# Changing a minibinder against a putative bacterial acetyltransferase

The target was a putative acetyltransferase from bacteria, possibly a single domain of it. Its binding site consisted mostly of loops, with a few strand residues.

Target sequence: MAKLVQKVFFILISRYLYNFLSWFRKLWYHMQGMYVGHNTYLPSIKITWPHQVVIGDNCSLEQGIYFKFDGIWKQGPSIIIKNNVFIGAGCEFNIRKEIVIGDNSLIASGCKFIDHDHGTSLSSPMHKQQGPEKAILIGNDVWLGCNVVVLKGVEIADGVIVAAGAVVTKDIPPYEIWAGIPAKKISQRN

Starting minibinder, 88 residues: SMTRVERAQDILARLAAEMEPADIRELIALLQEVVDDPDATEEELQEIIHEIRRNHRTLDGAPPDDLGKVADLFTALNKAADAVRAAS

The site offered nonpolar side chains, including F86, L106, W143 and I161, alongside polar N84 and S109 and positively charged R189. The binder faced them with helices 3 and 4. All structures and binding effects described here were predicted computationally, and none was measured in an experiment. Each variant was made from, and compared with, the best design so far.

## Variant 1: D60V and P64Y

Binder D60, in helix 3, hydrogen-bonded to target W143 and the C146 backbone, while binder P64, in helix 4, rested against target I186. With valine and tyrosine in their places, the predicted binding outlook was strongly negative. No reliable bound arrangement emerged. Losing the aspartate's hydrogen bonds may have contributed, but the two changes were not separated.

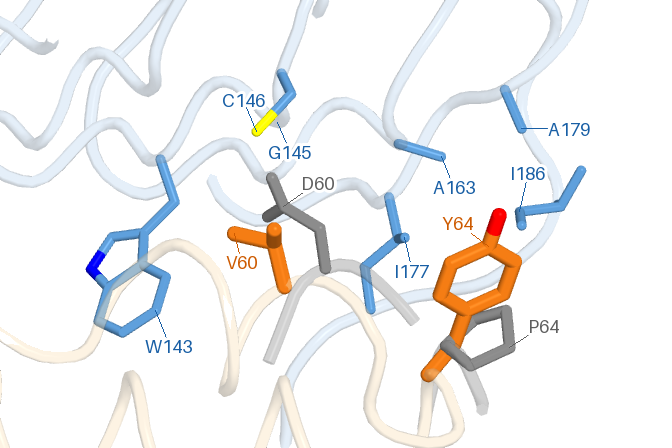
D60V and P64Y near target W143, C146 and I186, with old side chains gray, new ones orange and target residues blue. The close-ups each come from a single predicted structure, whose polar contacts are dashed; the text counts only contacts that most of the models share.

## Variant 2: A71K

A71, in helix 4, touched target I161 and hydrogen-bonded through its backbone to target R189. For this binder, lysine was predicted to hinder binding severely. The complex could not be modelled with confidence, perhaps because a long, charged side chain fitted poorly where alanine had sat.

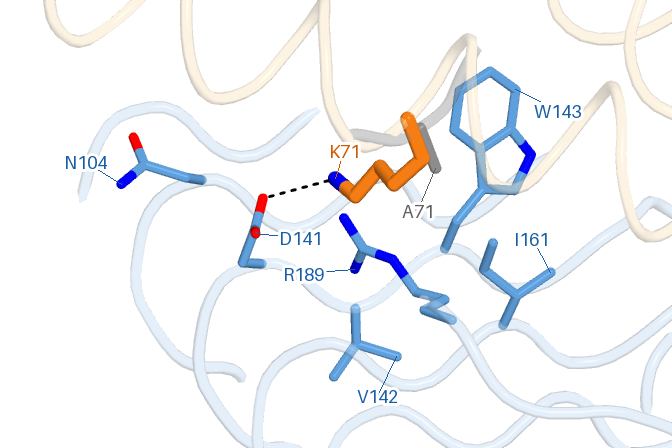
A71K beside target W143, I161 and R189.

## Variant 3: G68A

G68, in helix 4, only grazed target I161, I177 and R189. With alanine there, recognition of the target was expected to improve, and G68A was carried forward. The contacts remained marginal, so the gain may have come from alanine's greater tendency to form a helix.

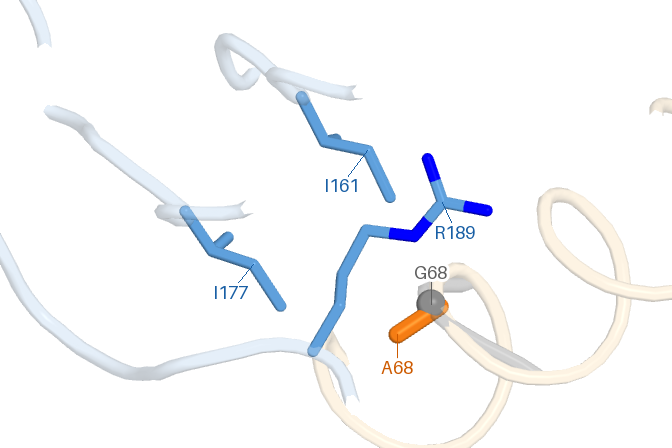
G68A near target I161, I177 and R189.

## Variant 4: D72E

D72, in helix 4, formed a salt bridge with target R189. The computed outlook for glutamate was negative, and D72 stayed. E72 hardly met R189, although binder A71 gained contact with target W143. The extra methylene group probably placed the same charge less favorably.

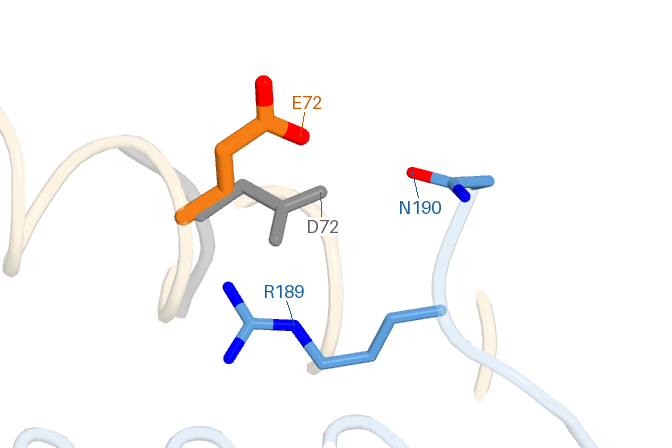
D72E with target R189 and N190.

## Variant 5: A62L

A62 lay in a binder loop and had no lasting contact with the target. Leucine was predicted to help binding and was kept. It made no lasting contact either, so the interface did not explain the gain.

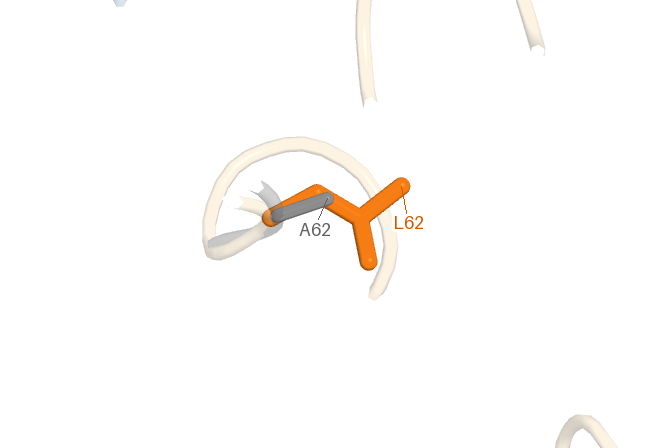
A62L, with no target residue close enough to show.

## Variant 6: R53Q

R53, in helix 3, hydrogen-bonded to target N84 and lay against target F86. With glutamine, modelled recognition continued essentially unaltered, and the change was not adopted. Q53 retained only the F86 contact, while binder N78 reached target N104. The bonds to N84 therefore seemed dispensable or compensated for.

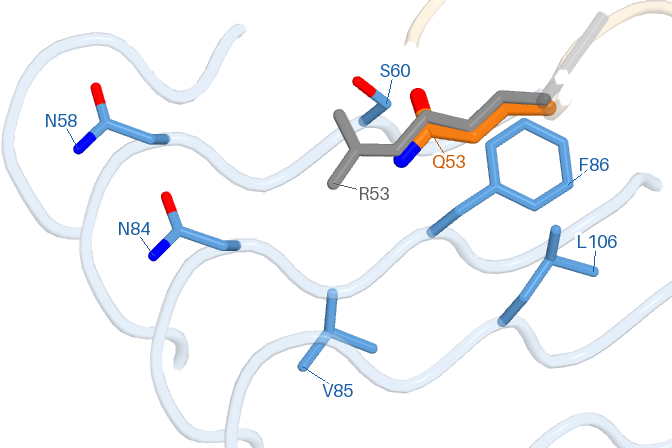
R53Q beside target N84 and F86.

## Variant 7: R53W and A71Y

Aromatic residues replaced binder R53, which contacted target N84 and F86, and binder A71, which touched target I161. The predicted outlook was strongly negative. W53 met target S60, F86 and L106, and Y71 made extensive contacts, including hydrogen bonds to the target backbone at D141 and V142. However, binder V70 lost touch with target W143. Crowding at position 71 would also fit the A71K result, though W53 could have contributed.

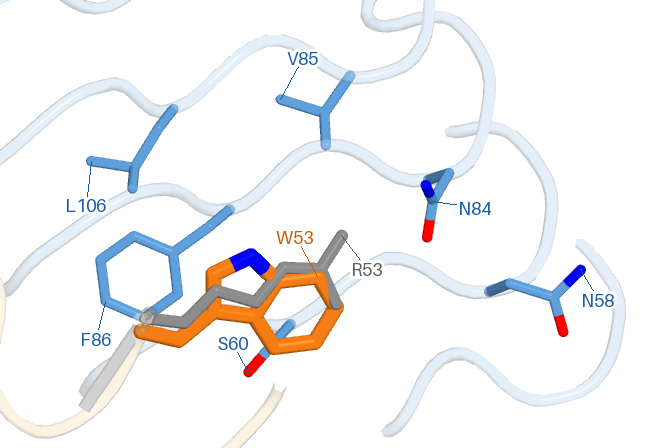
R53W among target S60, N84, F86 and L106.

## Variant 8: I52V

I52, in helix 3, leaned against target W143. For this binder, valine was computed to be binding-neutral, and isoleucine stayed. V52 still reached W143, and binder R53 gained contact with target S60. A slightly smaller branched side chain apparently sufficed.

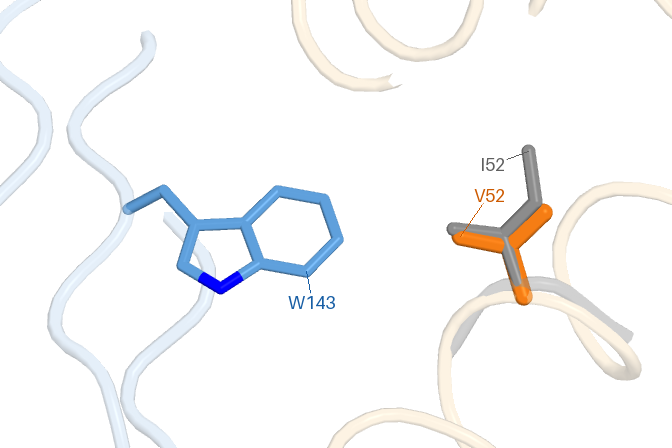
I52V next to target W143.

## Variant 9: R57G and R85K

R57, in helix 3, hydrogen-bonded to target S109 and touched C146, while R85, in helix 4, skimmed target N58. With glycine and lysine substituted, recognition was predicted to deteriorate. G57 retained only a faint contact with C146, and K85 remained peripheral. The lost hydrogen bond and glycine's flexibility were plausible causes, but neither change was tested alone.

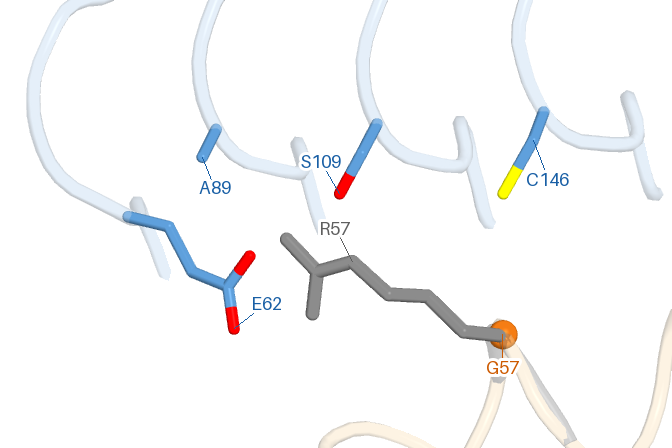
R57G near target S109 and C146.

## Variant 10: D60E

Besides bonding to target W143 and C146, binder D60 nestled against target G145 and A164. The modelled outlook for glutamate was negative. E60 kept the bond to the C146 backbone but lost the W143 bond and the A164 contact. Aspartate's shorter reach probably suited these target loops better.

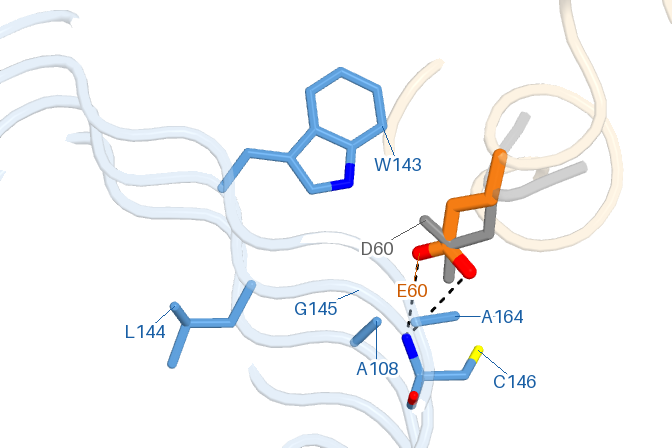
D60E among target W143, G145, C146 and A164.

## Variant 11: D66S and F74Y

In helix 4, D66 had no persistent target contact, and F74 touched target L106. Together, serine and tyrosine were predicted to help binding, and both were carried forward. S66 still lacked a steady partner, whereas Y74 met both L106 and W143. Elsewhere, binder R53 reached target S60, binder A71 reached W143, and binder D82 hydrogen-bonded to target N84. Closer packing around W143 may have helped, although removing the charge at position 66 could also have mattered.

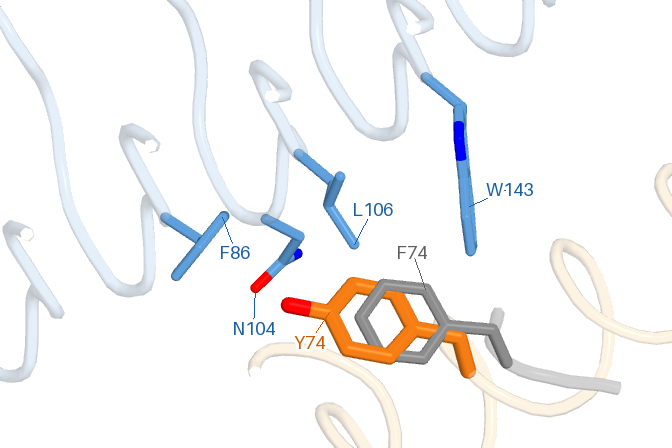
F74Y near target L106 and W143.

## Variant 12: E18G

E18 occupied a binder loop without a regular partner on the target. With glycine, recognition was expected to remain about the same, and the change was left out. G18 also lacked a partner, consistent with a position that contributed little to the interface.

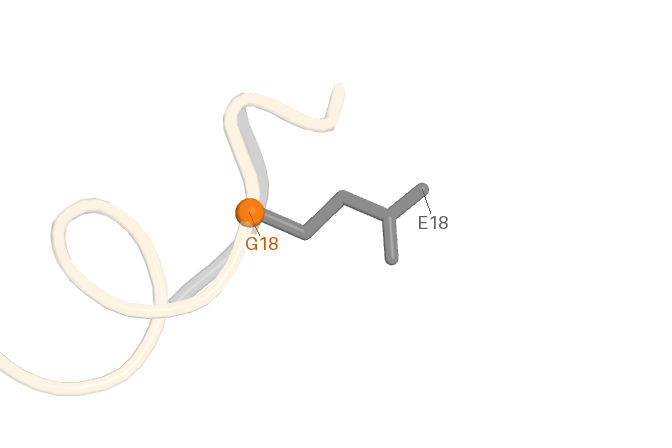
E18G, with no target residue within drawing distance.

## Variant 13: D72S

Binder D72 still held its salt bridge to target R189. The predicted outlook for serine was neutral, and aspartate was retained. S72 hydrogen-bonded to R189 instead. Taken with D72E, this suggested that a short, well-placed polar group mattered more than negative charge.

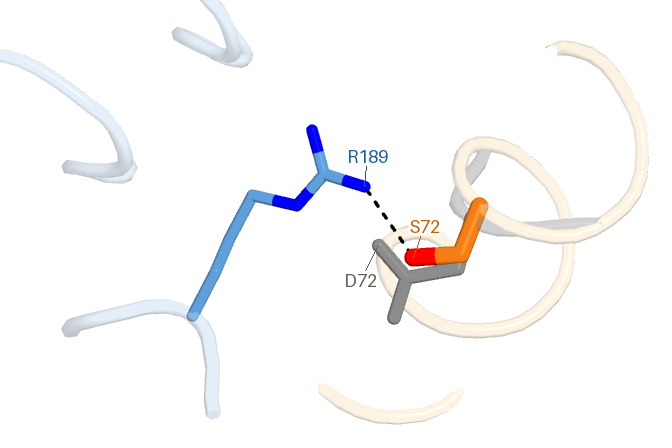
D72S beside target R189.

## Variant 14: L59V

L59, in helix 3, pressed against target W143. For this binder, valine was predicted to hinder binding greatly, and no dependable placement on the target was found. Valine is shorter and less favorable in helices, so it may have both missed the tryptophan ring and unsettled helix 3.

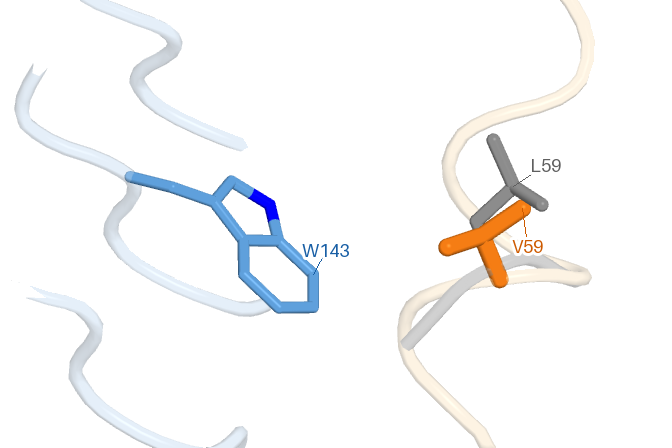
L59V next to target W143.

## Variant 15: L67W

L67, in helix 4, contacted target W143 and I161. With tryptophan, computed recognition was largely unchanged, and leucine stayed. W67 kept both contacts and added target G145 and A163, but W143 lost its contact with binder I52 and its hydrogen bond to binder D60. The gains and losses may have cancelled.

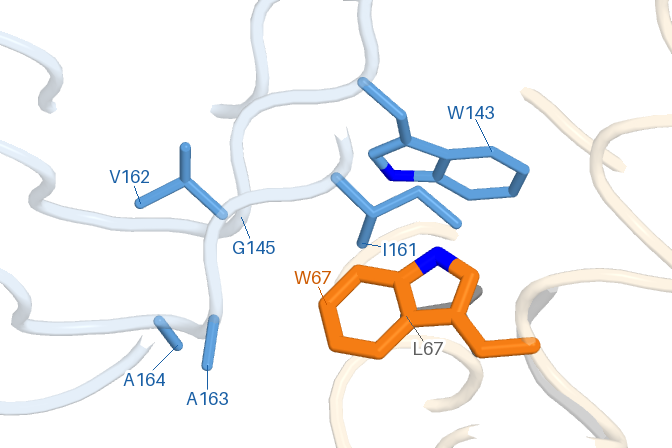
L67W among target W143, G145, I161 and A163.

## Variant 16: D60L

Leucine replaced binder D60, the hydrogen-bond partner of target W143 and the C146 backbone. The predicted binding outlook was negative. L60 touched target W143 and G145 but could form neither bond. Despite some new contacts elsewhere, binder H56 lost its hydrogen bonds to target S109, and binder L59 parted from W143. Aspartate thus appeared to help position this stretch of helix 3.

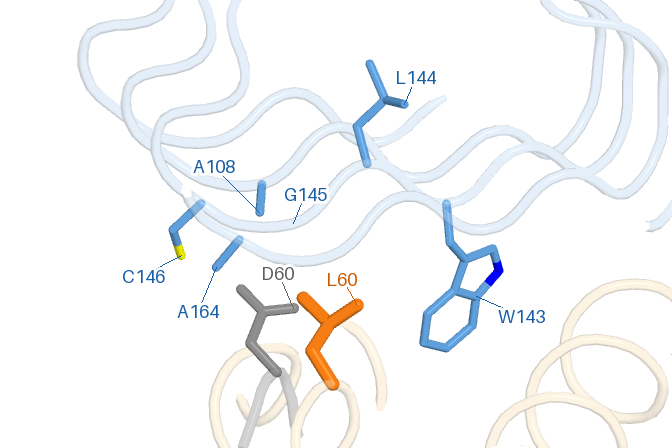
D60L near target W143, G145 and C146.

## Variant 17: D72Q and Y74Q

Glutamine replaced both binder D72, paired with target R189, and binder Y74, seated against target L106 and W143. With these changes, recognition was predicted to deteriorate sharply, and no trustworthy complex was obtained. Since D72S had tolerated loss of the charge, removal of the aromatic ring was a plausible cause. Yet D72E suggested that a longer side chain at position 72 could also hurt.

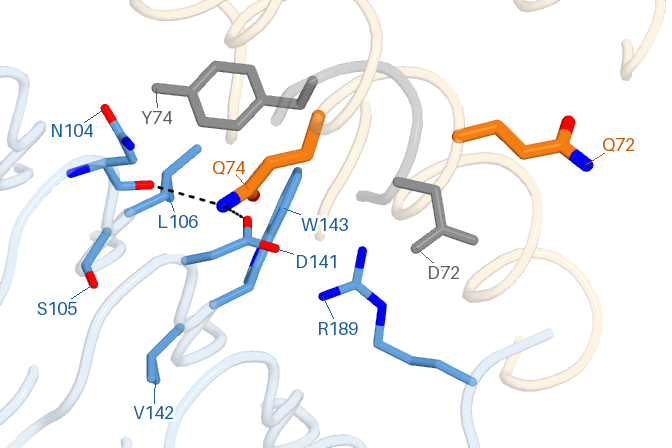
D72Q and Y74Q with target L106, W143 and R189.

## The final design

The best design overall was variant 11, carrying A62L, D66S, G68A and F74Y. It was predicted to bind far better than the starting design, and its interface was modelled with confidence.

Final sequence: SMTRVERAQDILARLAAEMEPADIRELIALLQEVVDDPDATEEELQEIIHEIRRNHRTLDGLPPDSLAKVADLYTALNKAADAVRAAS

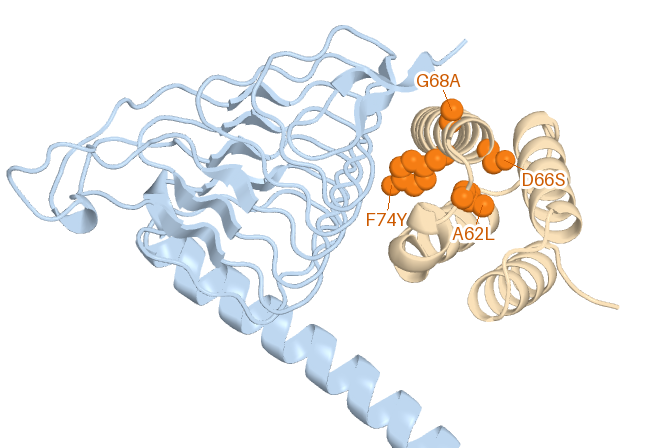
The final complex, with the target pale blue, the binder pale orange and side chains that differ from the start as orange spheres.

## What this target wants from a binder

The predictions favored a largely nonpolar surface around target W143, L106 and I161, supplied by binder I52, L59, L67, V70, A71 and Y74. They supported leucine at 59, a small residue at 71 and probably an aromatic ring at 74. Position 52 tolerated valine, and 67 tolerated tryptophan.

Among the binder's polar positions, aspartate at 60 outperformed every replacement tried, 72 suited a short partner for target R189, and 53 accepted arginine or glutamine. The final model also had hydrogen bonds from binder H56 and R57 to target S109, binder T75 to target D141, and binder D82 to target N84, though none was tested in isolation. Alanine at 68 and leucine at 62 were favored despite little or no target contact.

The predictions argued against shortening L59, lengthening D60 or D72, placing bulk at 71 and, less certainly, putting glycine at 57. They favored preserving the fit around W143 over simply adding contacts with larger side chains.